Q: The target is a BTB domain-containing protein from Diversisporales, possibly just one domain of it.

Target sequence: MSTRQRKNLPSINQRIRKFRVKSSHIGRKLIDGNPITSYLIEKLHLIGYQYYNDKSTSFAELRVEGITRTFWIHKEFLVLQSNFFHEIFNDKNIGTVINITVPSPGTFESILEYLYDGNEEKWYDTFTTENWNSVWENISYLELGSKARAICISFCENQIN

Starting minibinder: MSEEEVKKIFEEFEERVAELLEEYKDKSDEEVAKAILKLAKELEEKLELEPENEEVLIFKAADKAEKGYRPEGGRSVASKIEEVAEKLEEEEE

Computed backbone of the complex, before any changes:
């Protein structure tokens, strides 16, 4: 009998998908449309510059495929802004070392920093005509909130005009 | 709940945190962490906050404690939060 992970068929993927949809619905409601959440994110962003990638205060190491450095993360800065990370930190089996894959490793670092400091202008200034679609793919994959999506949409609109 | 109501509630919470930290200025990091956890739990129960929101409140209170009342470095109160939470559950049972 082979391992279940290597040979699992559509039914197991369907179960994972159903679980993800249920958790995603709760996380999305928490992230977009909760005025308490919006207030707390604003306050977190005021102190995020002290915590960004700070090993001494981090309880989790994030390793991203395609990025050689490691990131020292804090769930408090992530779970209210990203349903992807909300799902990760809701997993009871998650350890202190987290490995992920993202669609565009090259634009991930600037997104992570934005989640900490909320500096929209600085983050927007990292967008280019060559990379904005990659940023959008990461925003979509990480299931970021409407503020992050609006910043990227604003860049797209400015390229048209 | 409106943005104004949210601001008022959390301004009151921040005021209570400041009062707590002043009262506990000579207490250990463990005692401060216990007090922060109790205050955050009271607000969670009153407002039926989601756990993630409560965790952020606790994180912000710990940050205030480290910066304003315990400046010697590190996140001593923050590092005690999980340990103290387990102890509080045991003592209350």
């Amino acid at each position: 009998m082979s391992t279940r992970q290597r040979k699992n068929l559509p039914s197991i993927n369907q179960r994972i998908r159903k679980f993800r949809v249920k958790s995603s619905h709760i996380g999305r409601k928490l992230i977009d449309g909760n005025p308490i959440t919006s207030y707390l994110i604003e306050k977190l962003h005021l102190i995020g510059y002290q915590y960004y990638n700070d090993k001494s205060t981090s309880f989790a190491e994030l390793r991203v495929e395609g990025i050689t450095r490691t990131f020292w993360i804090h769930k408090e800065f992530l779970v209210l802004q990203s349903n992807f990370f909300h799902e990760i930190f809701n997993d009871k089996n998650i350890g202190t070392v987290i490995n992920i894959t993202v669609p565009s490793p090259g634009t991930f670092e600037s997104i992570l920093e934005y989640l900490y400091d909320g500096n929209e202008e600085k983050w927007y200034d990292t967008f280019t005509t060559e990379n904005w679609n990659s940023v959008w793919e990461n925003i979509s994959y990480l299931e970021l909130g409407s503020k992050a999506r609006a910043i990227c949409i604003s860049f797209c609109e400015n390229q048209i005009n | 709940m409106s943005e104004e109501e949210v601001k008022k509630i959390f301004e009151e919470f921040e005021e209570r945190v400041a009062e707590l930290l002043e009262e506990y200025k000579d207490k250990s990091d463990e005692e401060v962490a216990k007090a922060i956890l109790k205050l955050a739990k009271e607000l969670e129960e009153k407002l039926e906050l989601e756990p993630e929101n409560e965790e952020v409140l606790i994180f912000k209170a710990a940050d205030k404690a480290e910066k304003g009342y315990r400046p010697e470095g590190g996140r001593s109160v923050a590092s005690k939060i999980e340990e103290v939470a387990e102890k509080l559950e045991e003592e209350e049972e």

A: All structures and binding outcomes here are computed predictions, not measurements.

Q: Can the binder change p.Glu50Gly be regarded as beneficial for engaging the target?

A: No, it is predicted to be detrimental. The binder's loop residue Glu50 rests against target Leu30, whereas glycine holds no steady contact. The binder shifts, and its Asn53 loses contact with target Ile36. A more flexible loop may be responsible.

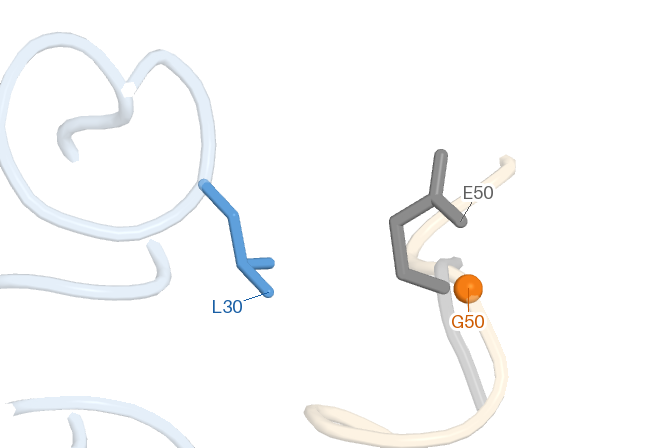
The change p.Glu50Gly near target Leu30, with the old side chain gray, the new residue orange and the target blue. The close-ups each come from a single predicted structure, whose polar contacts are dashed; the text follows the consensus of the predictions, so the two can differ.

Q: Does p.Met1Leu weaken the interaction?

A: No, the modelled interaction is essentially unaffected, and the change is not kept. At the binder's tip, Met1 lies against target Ile36. Leucine only grazes target Pro35 in a shifted pose, suggesting that the methionine contact is dispensable.

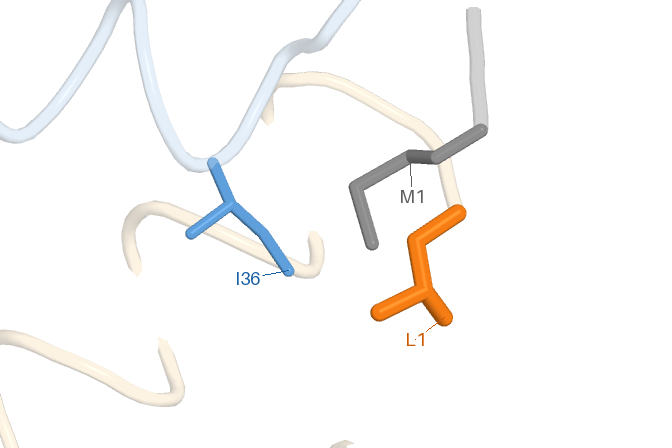
The change p.Met1Leu beside target Ile36.

Q: Does p.Leu49Val give better affinity than the current lead has?

A: No, far poorer predicted affinity. Leu49, in a binder loop, sits against target Ile36, and with valine the binder cannot be placed reliably. The shorter side chain may fail to reach this hydrophobic partner.

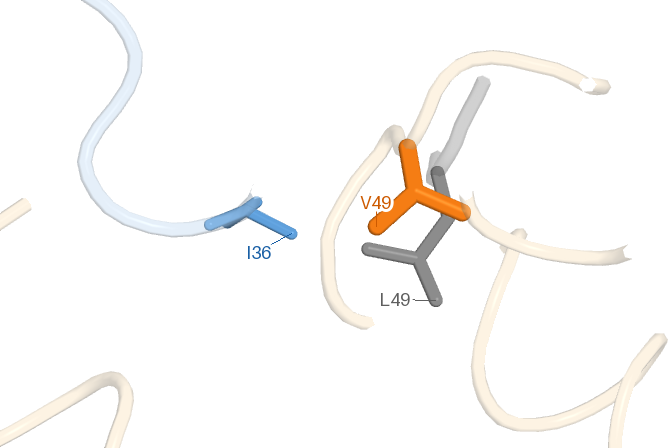
The change p.Leu49Val beside target Ile36.

Q: Does p.Val6Leu favour or disfavour binding?

A: It strongly disfavours predicted binding. Val6, on the binder's first helix, nestles against target Pro35, Ile36 and Tyr39. Leucine leaves the docking uncertain, perhaps because its extra length crowds a close fit.

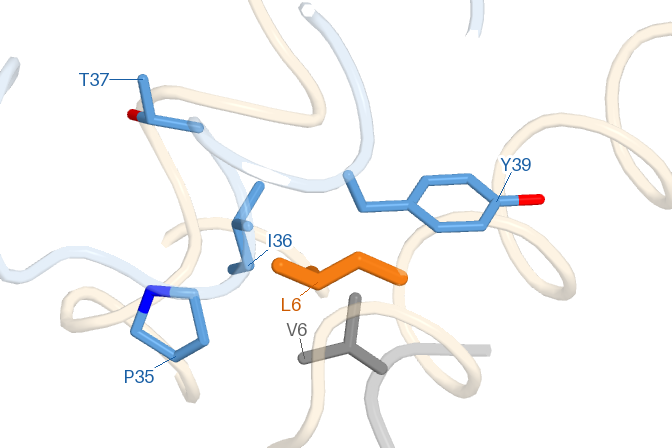
The p.Val6Leu variant laid onto the earlier pose, with target Pro35, Ile36, Thr37 and Tyr39.

Q: Is p.Leu57Phe beneficial for engaging the target?

A: No, it is predicted to be highly detrimental. Leu57, on the binder's third helix, contacts target Leu40. Phenylalanine is also hydrophobic, yet no dependable arrangement emerges, and the contacts do not explain why.

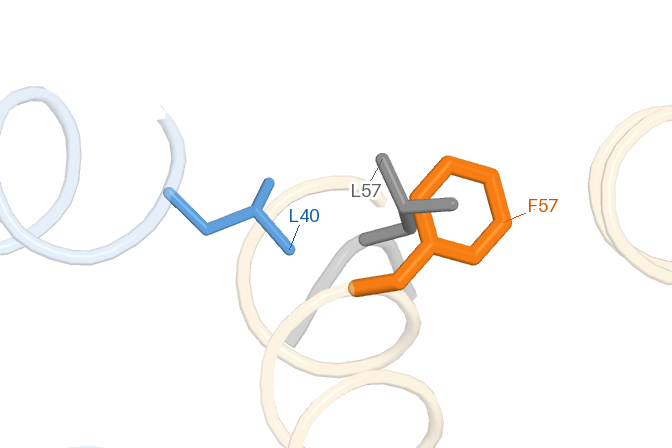
The p.Leu57Phe variant laid onto the earlier pose, with target Leu40.

Q: Does p.Asp63Lys weaken the interaction?

A: Yes, it greatly weakens the modelled interaction. Asp63, on the binder's third helix, lies against target Ile47 and Tyr51 and hydrogen-bonds to the tyrosine. With lysine, the binder's position becomes uncertain. Lysine is longer, oppositely charged and unable to accept that hydrogen bond, any of which could matter.

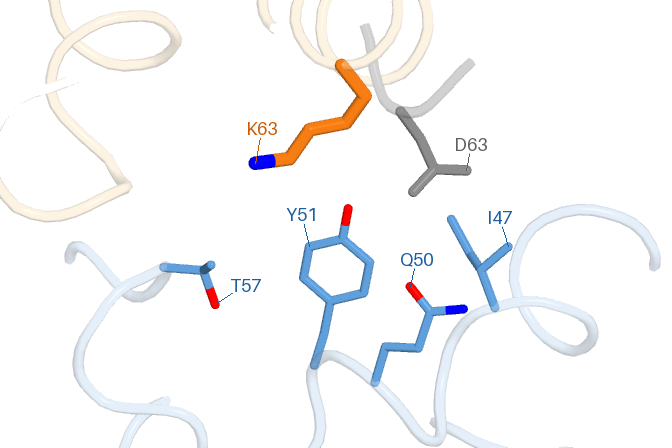
The change p.Asp63Lys with target Ile47, Gln50, Tyr51 and Thr57.

Q: Does p.Glu50Ser improve on the current lead's affinity?

A: No, predicted affinity is about equal, so the starting design stays. Serine gives up the loop's contact with target Leu30, while binder Glu82 gains one with target Phe59. Since glycine also loses the Leu30 contact but fares worse, its penalty may come from backbone flexibility.

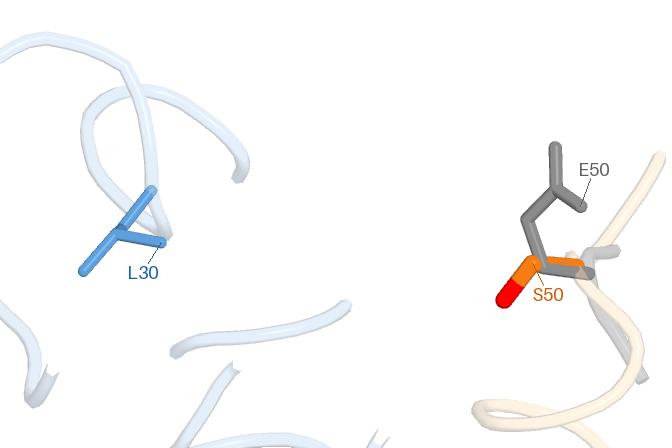
The change p.Glu50Ser near target Leu30.

Q: Comment on whether p.Val56Met favours or disfavours binding.

A: It disfavours binding in the prediction. Val56, on the binder's third helix, fits among target Leu40, Leu44, Glu76 and Leu80. Methionine keeps Leu40 and Leu44 but trades the others for target Ile41, while binder Glu52 picks up Leu80. A compact, branched side chain seems to suit this site better.

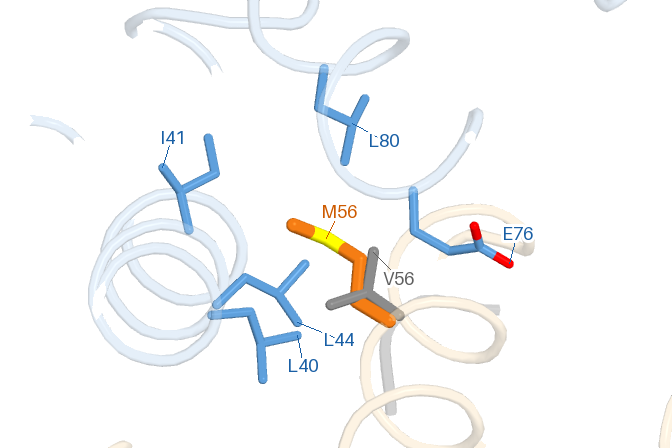
The change p.Val56Met among target Leu40, Ile41, Leu44, Glu76 and Leu80.

Q: Can p.Phe59Pro be regarded as beneficial?

A: No, it is expected to be severely detrimental. The binder's Phe59, also on the third helix, spreads across target Leu44, Ile47, Tyr51, Glu76 and Phe77. Proline yields no trustworthy complex, probably because it both removes that broad aromatic surface and disrupts the helix's backbone hydrogen bonding.

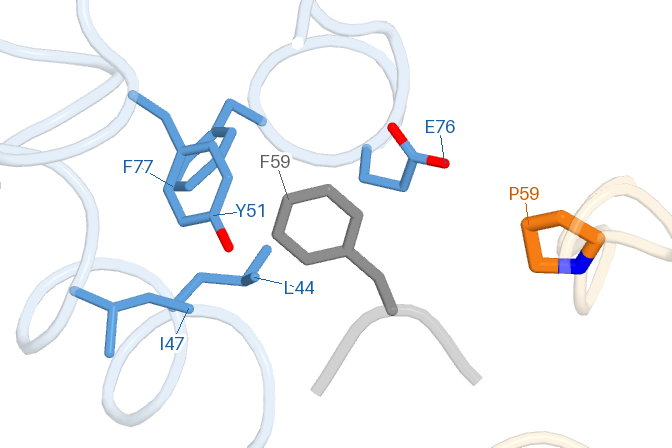
The p.Phe59Pro variant laid onto the earlier pose, with target Leu44, Ile47, Tyr51, Glu76 and Phe77.

Q: Does p.Lys60Asp weaken the interaction?

A: Yes, the computed interaction weakens. Lys60, on the binder's third helix, leans on target Lys43 and Ile47, which aspartate hardly reaches. The pose moves, and binder Glu14 gains a salt bridge to target Lys43. A negative charge might seem attractive there, but the packing offered by lysine's long carbon chain apparently matters more.

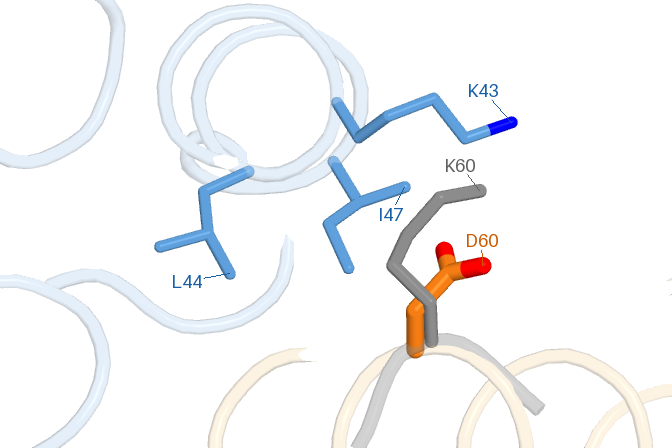
The change p.Lys60Asp with target Lys43, Leu44 and Ile47.

Q: Does p.Leu49Tyr give better affinity than the current lead has?

A: No, much poorer predicted affinity. Where the binder's loop leucine meets target Ile36, tyrosine leaves no convincing binding mode. With both smaller valine and larger tyrosine faring badly, the site appears to select for leucine's size and shape.

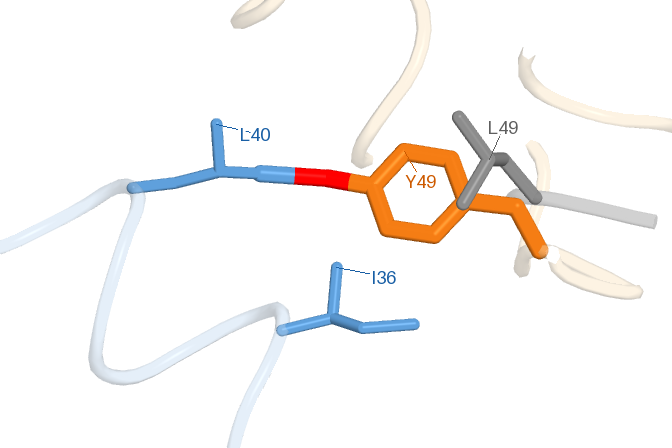
The change p.Leu49Tyr with target Ile36 and Leu40.

Q: Does p.Glu14Phe favour or disfavour binding?

A: It heavily disfavours modelled binding. Glu14, on the binder's first helix, only brushes target Tyr39, yet phenylalanine leaves the binder without a reliable placement. That faint contact does not explain the loss, though removing a negative charge within reach of target Lys43 may contribute.

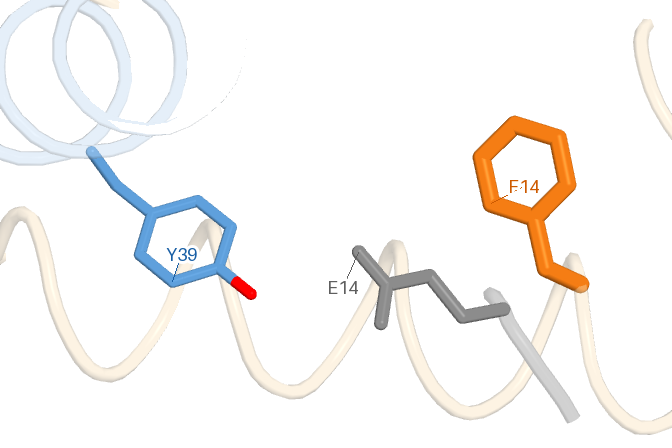
The p.Glu14Phe variant laid onto the earlier pose, with target Tyr39.

Q: Is p.Lys60Leu beneficial for engaging the target?

A: Yes, it is predicted to be beneficial, and this variant becomes the current lead. Leucine keeps the third helix's contacts with target Lys43 and Ile47 and adds target Leu44, although binder Phe59 loses touch with Ile47. It plausibly fits the hydrophobic patch better while removing a positive charge beside Lys43. Aspartate removes that charge too but fares worse, which points to packing as the main need.

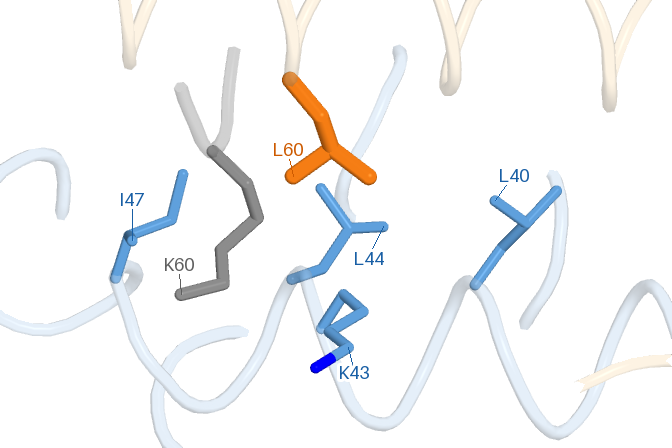
The change p.Lys60Leu with target Leu40, Lys43, Leu44 and Ile47.

Q: Does adding p.Glu89Val weaken the interaction?

A: No, the predicted interaction is essentially unaffected, and only p.Lys60Leu carries forward. Neither residue at this position on the binder's fourth helix holds a steady target contact. Elsewhere in this trial, binder Pro71 meets target Phe59, and binder Val77 gains packing and a backbone hydrogen bond with target Glu76. Binder Lys67, however, lets go of target Gln50, so gains and losses may cancel.

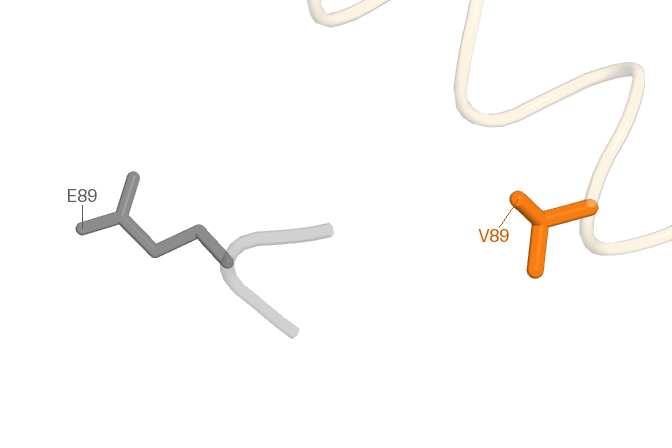
The change p.Glu89Val, with the old binder laid onto the new pose and no target residue close enough to draw.

Q: Does p.Leu57Trp give better affinity than the current lead has?

A: Yes, better predicted affinity, and it is kept. In the current lead, Leu57 on the third helix only skims target Leu40, whereas tryptophan's broad ring settles against it. Binder Glu3 also gains contact with target Pro35, while binder Val6 and Lys67 lose their packing against target Tyr39 and Gln50, respectively. Tryptophan may fill a gap, but bulk alone cannot explain this, given phenylalanine's result. That trial has Lys60 in the binder and this one has Leu60, so either the ring or its surroundings could make the difference.

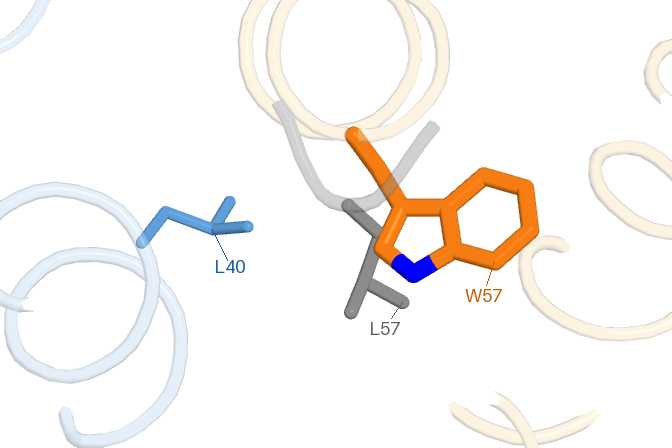
The change p.Leu57Trp beside target Leu40.

Q: Which design comes out best overall?

A: The one carrying p.Lys60Leu and p.Leu57Trp. It is predicted to bind far better than the starting design, with a confidently modelled interface.

Final sequence: MSEEEVKKIFEEFEERVAELLEEYKDKSDEEVAKAILKLAKELEEKLELEPENEEVWIFLAADKAEKGYRPEGGRSVASKIEEVAEKLEEEEE

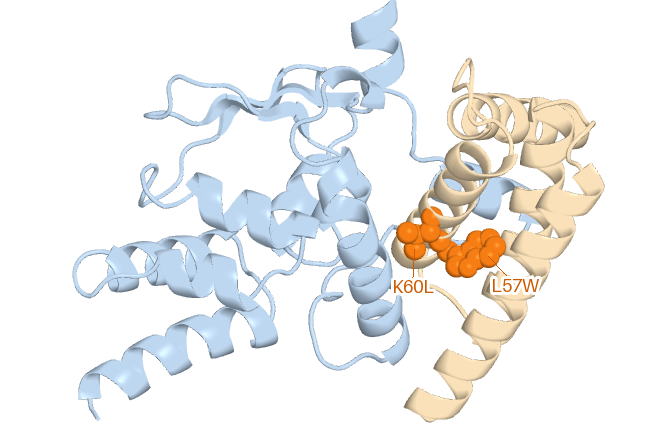
The whole final complex, with the target pale blue, the binder pale orange and the side chains from p.Leu57Trp and p.Lys60Leu as orange spheres.

Q: What does this target want from a binder?

A: The predictions favour closely fitted hydrophobic side chains over the target's helices. The binder's Val6, Phe10 and Leu49 gather around target Ile36. Along its third helix, compact Val56, aromatic Trp57 and Phe59, and aliphatic Leu60 cover the surface around target Leu40, Leu44 and Ile47.

Polar partners border this core. Binder Asp63 hydrogen-bonds to target Tyr51, and binder Glu14 pairs with target Tyr39 and Lys43. The binder's Glu52, Asn53, Glu55 and Lys67 meet target His86, Thr37, Lys75 and Gln50, respectively, although no trial tests them directly.

Binder positions 1 and 89 appear more forgiving, as does position 50 with serine. The predictions argue against glycine at 50, resizing Val6, Leu49 or Val56, proline at 59, aspartate at 60, lysine at 63 and phenylalanine at 14. They also disfavour phenylalanine at 57, at least alongside Lys60. Added hydrophobic surface seems to help only where its shape fits and the polar border is preserved.